Client: The target is a bacterial ParE-like toxin domain protein from a type II toxin-antitoxin system.

Target sequence: MVKMMNHNRLQLLPKAEKAIKKLTKKDAALKQRLIEALRQILTDPAEAGEAKTGDLAGIYGYDIYHRGINYEIAYLIDQDDSGHVVVVVVLVGTRENFYEELKRYMKTNQAPFSKP

Starting binder: DLRERLRRAFVAFARRAIAKAEKKPTDEERELIEILREFIREVEAVDDDGDTSFFSVFLELEIYMEAFPEYNSDLFWDFDDALDDFDDDYEDEQ

The two are predicted to dock like this:
């Protein structure tokens, strides 16, 4: 059990990586909350976030409330060639345009998530 | 260059953590050693055209190291700040 516990992997898509860098650059406390959230997601991806429905079926959302702002981590649960779970973070952001940007991504990038 | 200095600092940190854990490893520390060895391989494979960035590798390791606070270091935060400034110069010139 212990040998297998921490092989869930994290992949950040380019937009998610840029968003995380930007959001955490000025705010160490937000970075820490983001790390704690990602750790919870990696521990049990299907339970940590809420499964979305409709056009966003297959996406999970995890909310972080920080200093009056609701940040959301949108992620997919995938597997690598060995069958290990990979959490693919698609987008991180706040409210307005978040769902529209996520829908646009889903329509454009329906192939397996891998970064160039 | 700066990218190589960061790579070497990260590898040095991971090797020190491995050396400490190898003295009298618990079952959890044996898993940590395997994870750290894998992250060293990933860090050594990072390049400008690769599939993985330093930021992604450091963030993932920082998440795993929260389970091992006696091995965690503020250096991860310092590396993230330095690497983020470096990536800004590389990607966004505005």

Consultant: All structures and binding effects here are computed, not measured, and may be mistaken.

Client: What do the binder mutations F55->E, S56->K, A67->W and D84->W do?

Consultant: They are predicted to destabilize the complex severely, leaving no reliable placement. F55 originally lies against the target's L12, E17, I20 and K21. A charge probably suits that partly greasy patch poorly, though the other mutations may contribute.

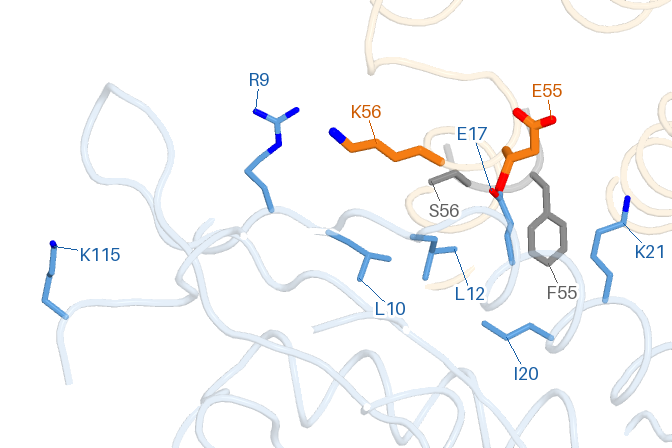
F55->E and S56->K near target L12, E17, I20 and K21, with old side chains gray, new ones orange and target residues blue. These views use one predicted model apiece and draw its polar contacts as dashes; the description keeps to bonds found in a majority of the models.

Client: And D27->N, Y64->F and D85->H?

Consultant: Predicted binding is about the same, so the start remains the baseline. Without its hydroxyl, residue 64 loses its hydrogen bonds to the target's backbone at N6 and N8, suggesting they are dispensable.

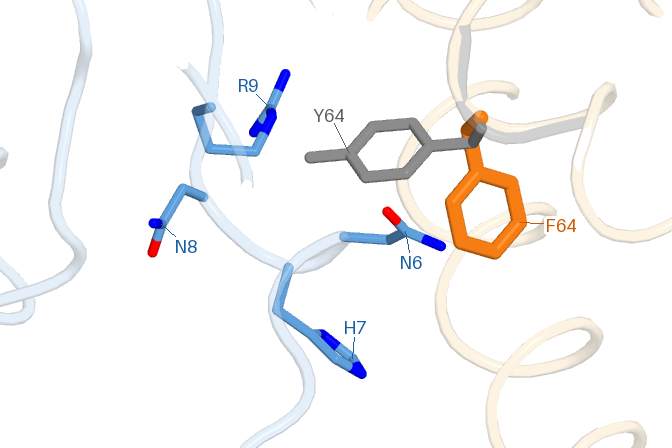
Y64->F beside target N6 and N8.

Client: What about E42->W, E60->Q and D80->N?

Consultant: The modelled interaction holds roughly level, and the baseline stays. Salt bridges to the target's R9 and K31 disappear, but Q60 keeps the hydrogen bond to target L10's backbone. A new bridge from binder E91 to target K18 may compensate.

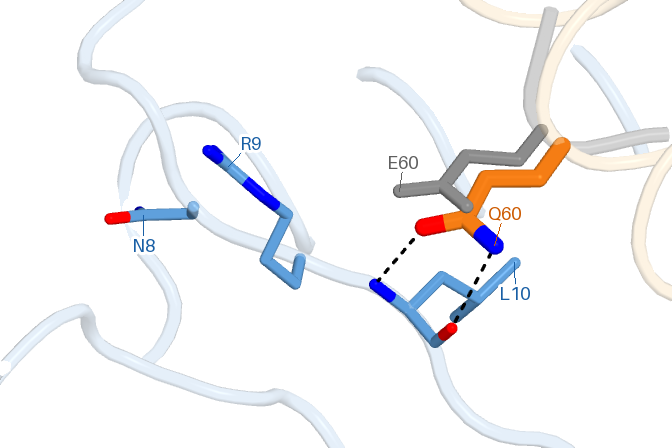
E60->Q beside target R9 and L10.

Client: How do E34->S, E62->Q and Y64->E fare?

Consultant: This variant is a better predicted binder and becomes the baseline. Q62 replaces a salt bridge to the target's K31 with a hydrogen bond and still touches target I35. E64 gives up the tyrosine's backbone bonds, S34 makes no lasting contact, and the binder shifts. These contacts don't readily explain the gain.

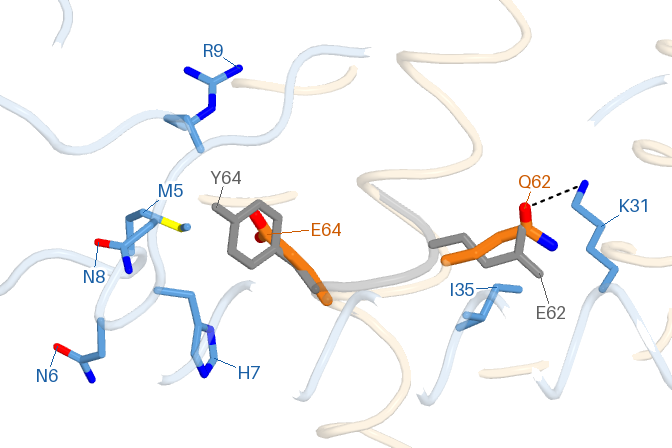
Y64->E and E62->Q with target N6, N8, K31 and I35.

Client: And adding E60->N, E66->L and D78->N?

Consultant: They are predicted to stabilize the complex, and all carry forward. E66 hydrogen-bonds to the target's Q32 but sits near its negative E36. Leucine instead rests against target I35, E36 and R39, plausibly trading repulsion for nonpolar packing. N60 and N78 make little or no contact, though leucine's effect isn't isolated.

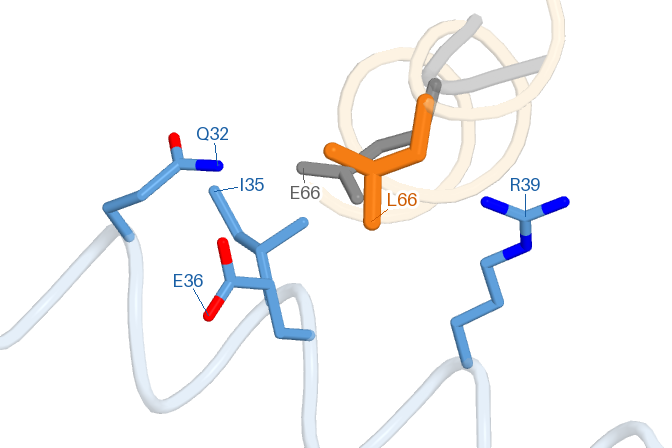
E66->L among target Q32, I35, E36 and R39.

Client: What about I35->V, E42->N, T52->Y and A67->P in the binder?

Consultant: The modelled interaction gets stronger, making this the baseline. V35 now meets the target's M5, while P67, just past the binder's third helix, settles against target R39. The binder's I63 backbone also gains a hydrogen bond to that arginine. Proline's rigidity may help, but the credit belongs to the set.

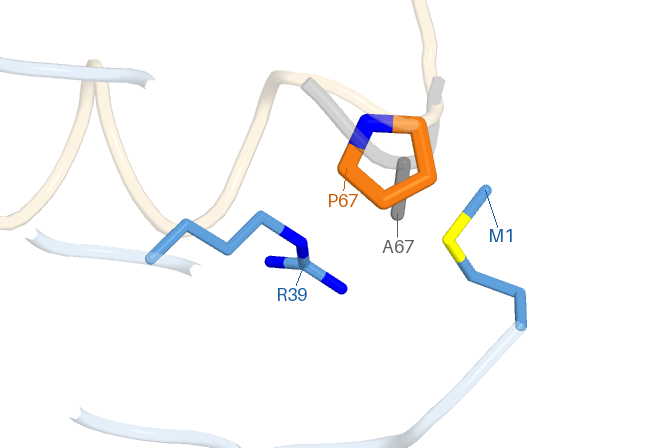
A67->P with target M1 and R39.

Client: And E28->Q, S53->A, Q62->N and L66->Y?

Consultant: That is a far poorer predicted binder, with no dependable docking. Alanine cannot make serine's hydrogen bond to the target's E17, asparagine has less reach toward its K31, and tyrosine may crowd the leucine site. Any of these could matter.

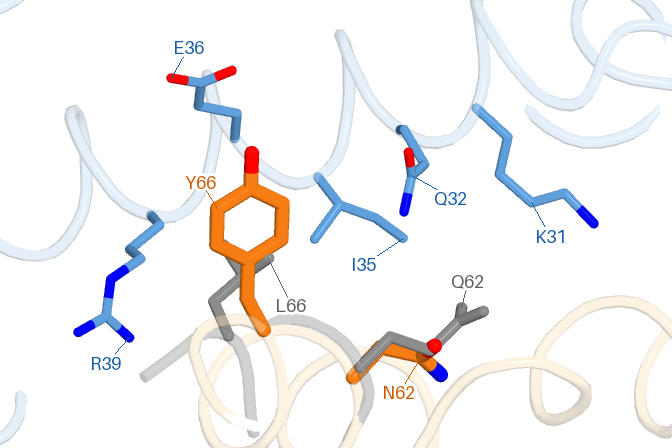
L66->Y and Q62->N near target K31, I35, E36 and R39.

Client: What happens with L6->A, R41->E and I63->A?

Consultant: The modelled interaction gets much weaker. Of these positions, only 63 touches the target. Alanine retains the target's L38 and R39 but loses its I35, and the binder moves, breaking Q62's bond to target K31. Isoleucine's bulk may seat the helix.

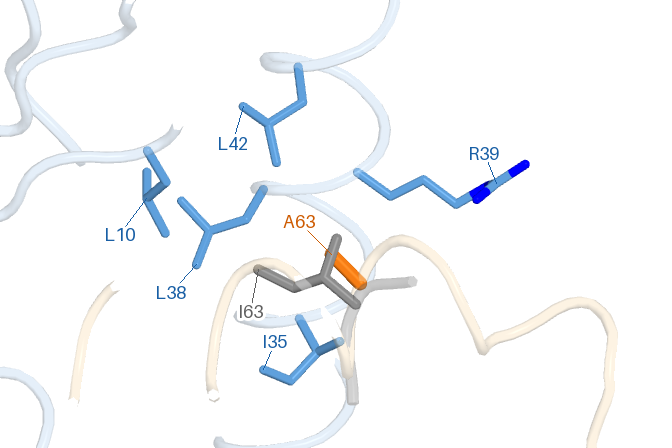
I63->A facing target I35, L38 and R39.

Client: And I63->A with D80->Q and D87->E?

Consultant: This too is predicted to destabilize the complex greatly. A63 again loses target I35, and Q80 drops the salt bridge to target K31, while E87 keeps the one to target K21. The repeat implicates I63->A, although it never appears alone.

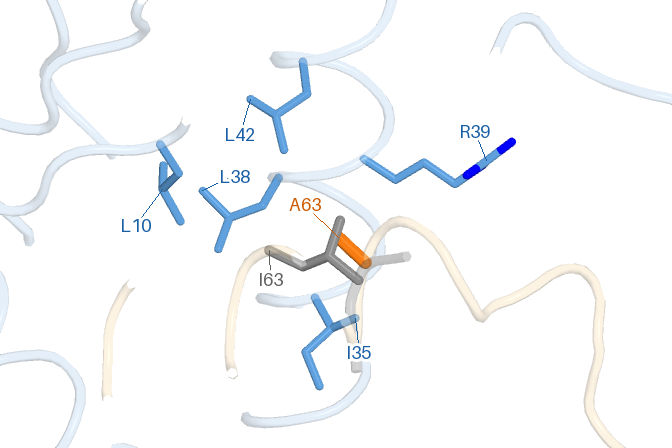
I63->A among target L10, I35, L38, R39 and L42.

Client: How about E31->D, L66->A and E93->D?

Consultant: The variant is a poorer predicted binder. A66 loses the target's I35 and E36 and only grazes its R39, while D31 no longer rests on target M5. Both shorter side chains probably leave useful surface uncovered.

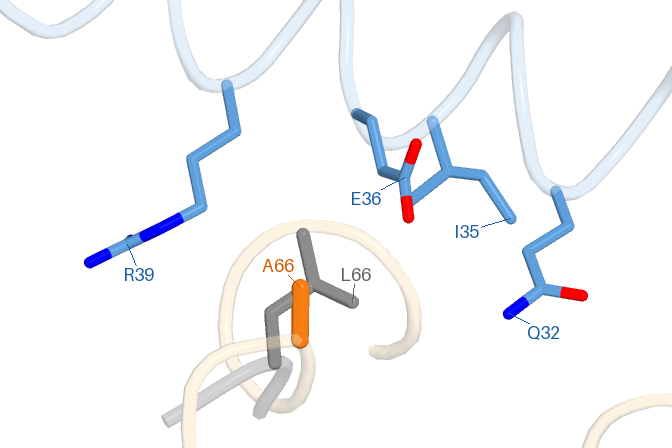
L66->A opposite target I35, E36 and R39.

Client: What do P67->G, F76->E and E93->F do?

Consultant: They sharply weaken the modelled interaction, and the binder's position becomes uncertain. In the baseline, P67 contacts the target's R39 and F76 its Q32. Glycine may loosen the loop, and glutamate puts a charge where an aromatic ring packs.

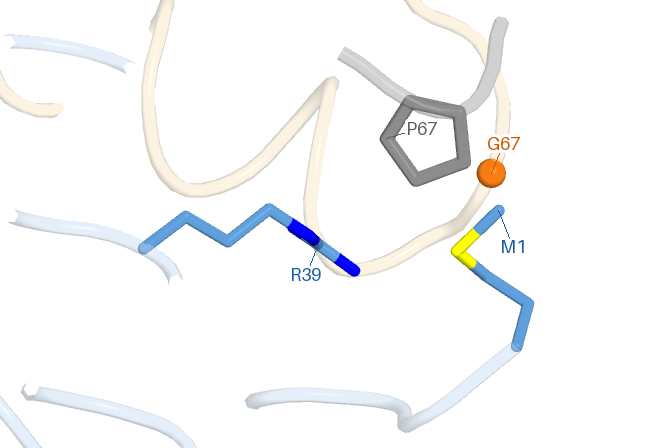
P67->G near target R39, with the variant overlaid on the baseline's pose.

Client: And N60->D, I63->K, L83->E and E91->V?

Consultant: A large destabilization is predicted, with no trustworthy arrangement of the complex. Lysine would bring positive charge against the target's nonpolar I35 and L38 and positive R39. That is a likely mismatch, though L83->E could also disturb the binder's fold.

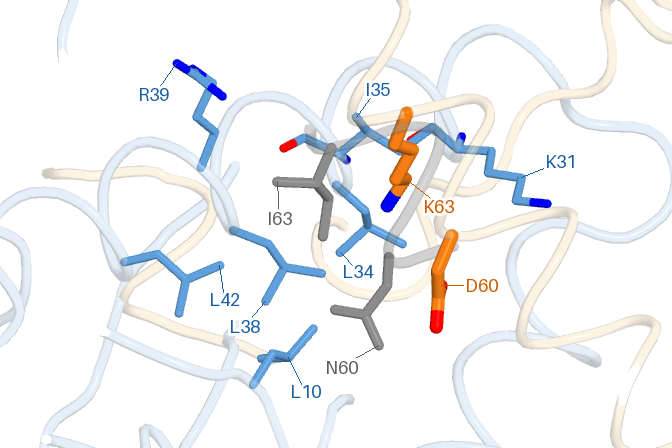
I63->K and N60->D overlaid on the baseline's pose, near target L10, I35, L38 and R39.

Client: What about N60->F, Q62->E and D87->E?

Consultant: This is a much poorer predicted binder. Yet F60 reaches the target's V2, M4, L10 and L12, and E62 and E87 form salt bridges to its K31 and K21. The binder shifts, separating E28 from target K3 and F55 from target K31, so the added contacts may cost overall fit.

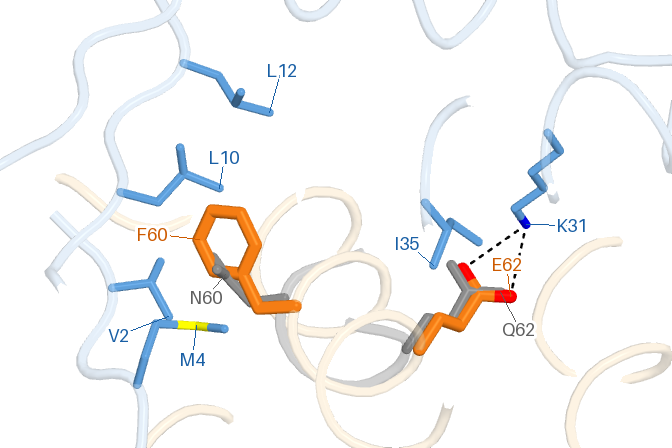
N60->F and Q62->E with target V2, M4, L10, L12 and K31.

Client: And D27->Y, E31->D, F55->G and E91->L?

Consultant: The modelled interaction becomes far weaker. Glycine removes the ring spanning the target's E17, I20, K21 and K31, and may loosen the helix. D31 also loses target M5. Y27's new contact with target M1 apparently cannot compensate.

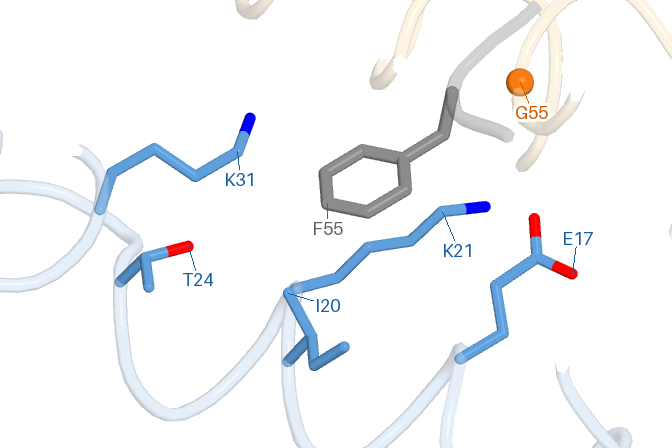
F55->G beside target E17, I20, K21 and K31.

Client: How do L59->M, Q62->N and F76->I fare?

Consultant: They are predicted to destabilize the complex markedly. Residue 59 moves from the target's I35 to its L12, and residue 76 from its Q32 to its K31. N62 lacks the hydrogen bond to that lysine, and binder I63 loses target I35. Even conservative substitutions seem to upset this packing.

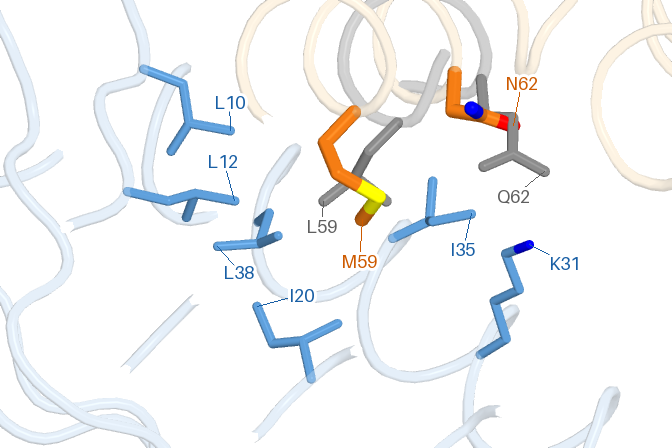
L59->M and Q62->N near target L12, K31 and I35.

Client: What about L66->I, D87->Q and E91->D?

Consultant: The modelled interaction gets weaker. I66 touches the same target residues as leucine, whereas neutral Q87 stays against the target's K21 without a salt bridge. The lost charge pair is a plausible cause, though isoleucine's different branching may count too.

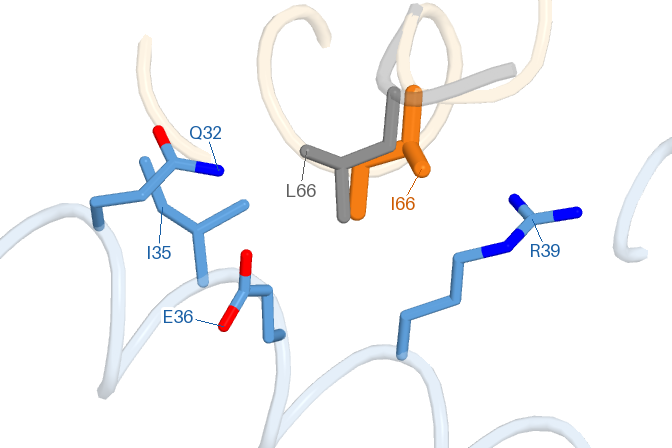
L66->I against target I35, E36 and R39.

Client: And E28->W, Q62->I, F76->M and E93->Q?

Consultant: The result is a far poorer predicted binder. W28 loses the target's K3, and I62's side chain cannot hydrogen-bond to its K31. M76 picks up target K31 and I35, but the binder shifts, and its L59 and I63 both leave that isoleucine, probably a poor exchange.

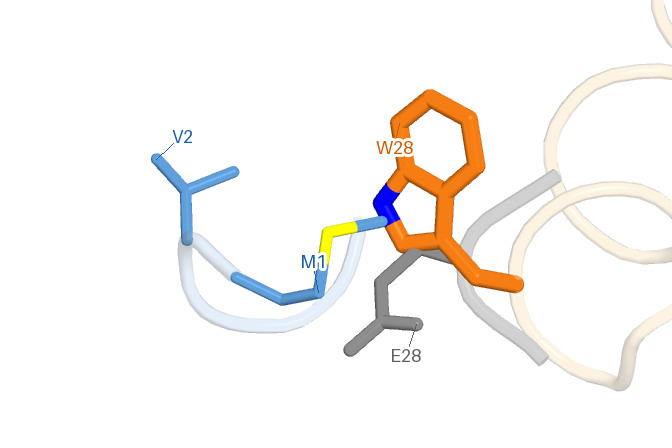
E28->W near target M1 and V2, with the baseline binder overlaid on the new pose.

Client: Which design is best overall?

Consultant: The one carrying E34->S, I35->V, E42->N, T52->Y, E60->N, E62->Q, Y64->E, E66->L, A67->P and D78->N. It is a far better predicted binder than the start, with a confidently modelled interface.

Its sequence: DLRERLRRAFVAFARRAIAKAEKKPTDEERELISVLREFIRNVEAVDDDGDYSFFSVFLNLQIEMLPFPEYNSDLFWNFDDALDDFDDDYEDEQ

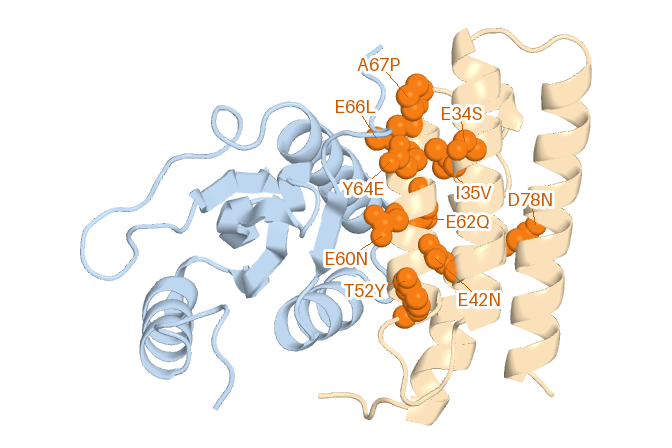
The final complex, with the target pale blue, the binder pale orange and side chains that differ from the start as orange spheres.

Client: So what does this target want from a binder?

Consultant: The predictions favor nonpolar packing along the target's I35, L38 and R39, supplied by the binder's L59, I63, L66 and P67, plus aromatic rings at binder positions 55, against target I20 and K21, and 76, against target Q32. Around these, they favor glutamine at binder position 62 for target K31, serine at 53 for target E17, and acids at 80, 87 and 88 for target K31, K21 and K25. The binder's E28, E31 and V35 cover the target's K3 and M5.

Because the mutations come in groups, each preference is an inference. The predictions argue against shrinking or charging binder positions 55 and 63, putting an acid or a tiny side chain at 66, shortening 62 or making it nonpolar, and adding bulk at 60.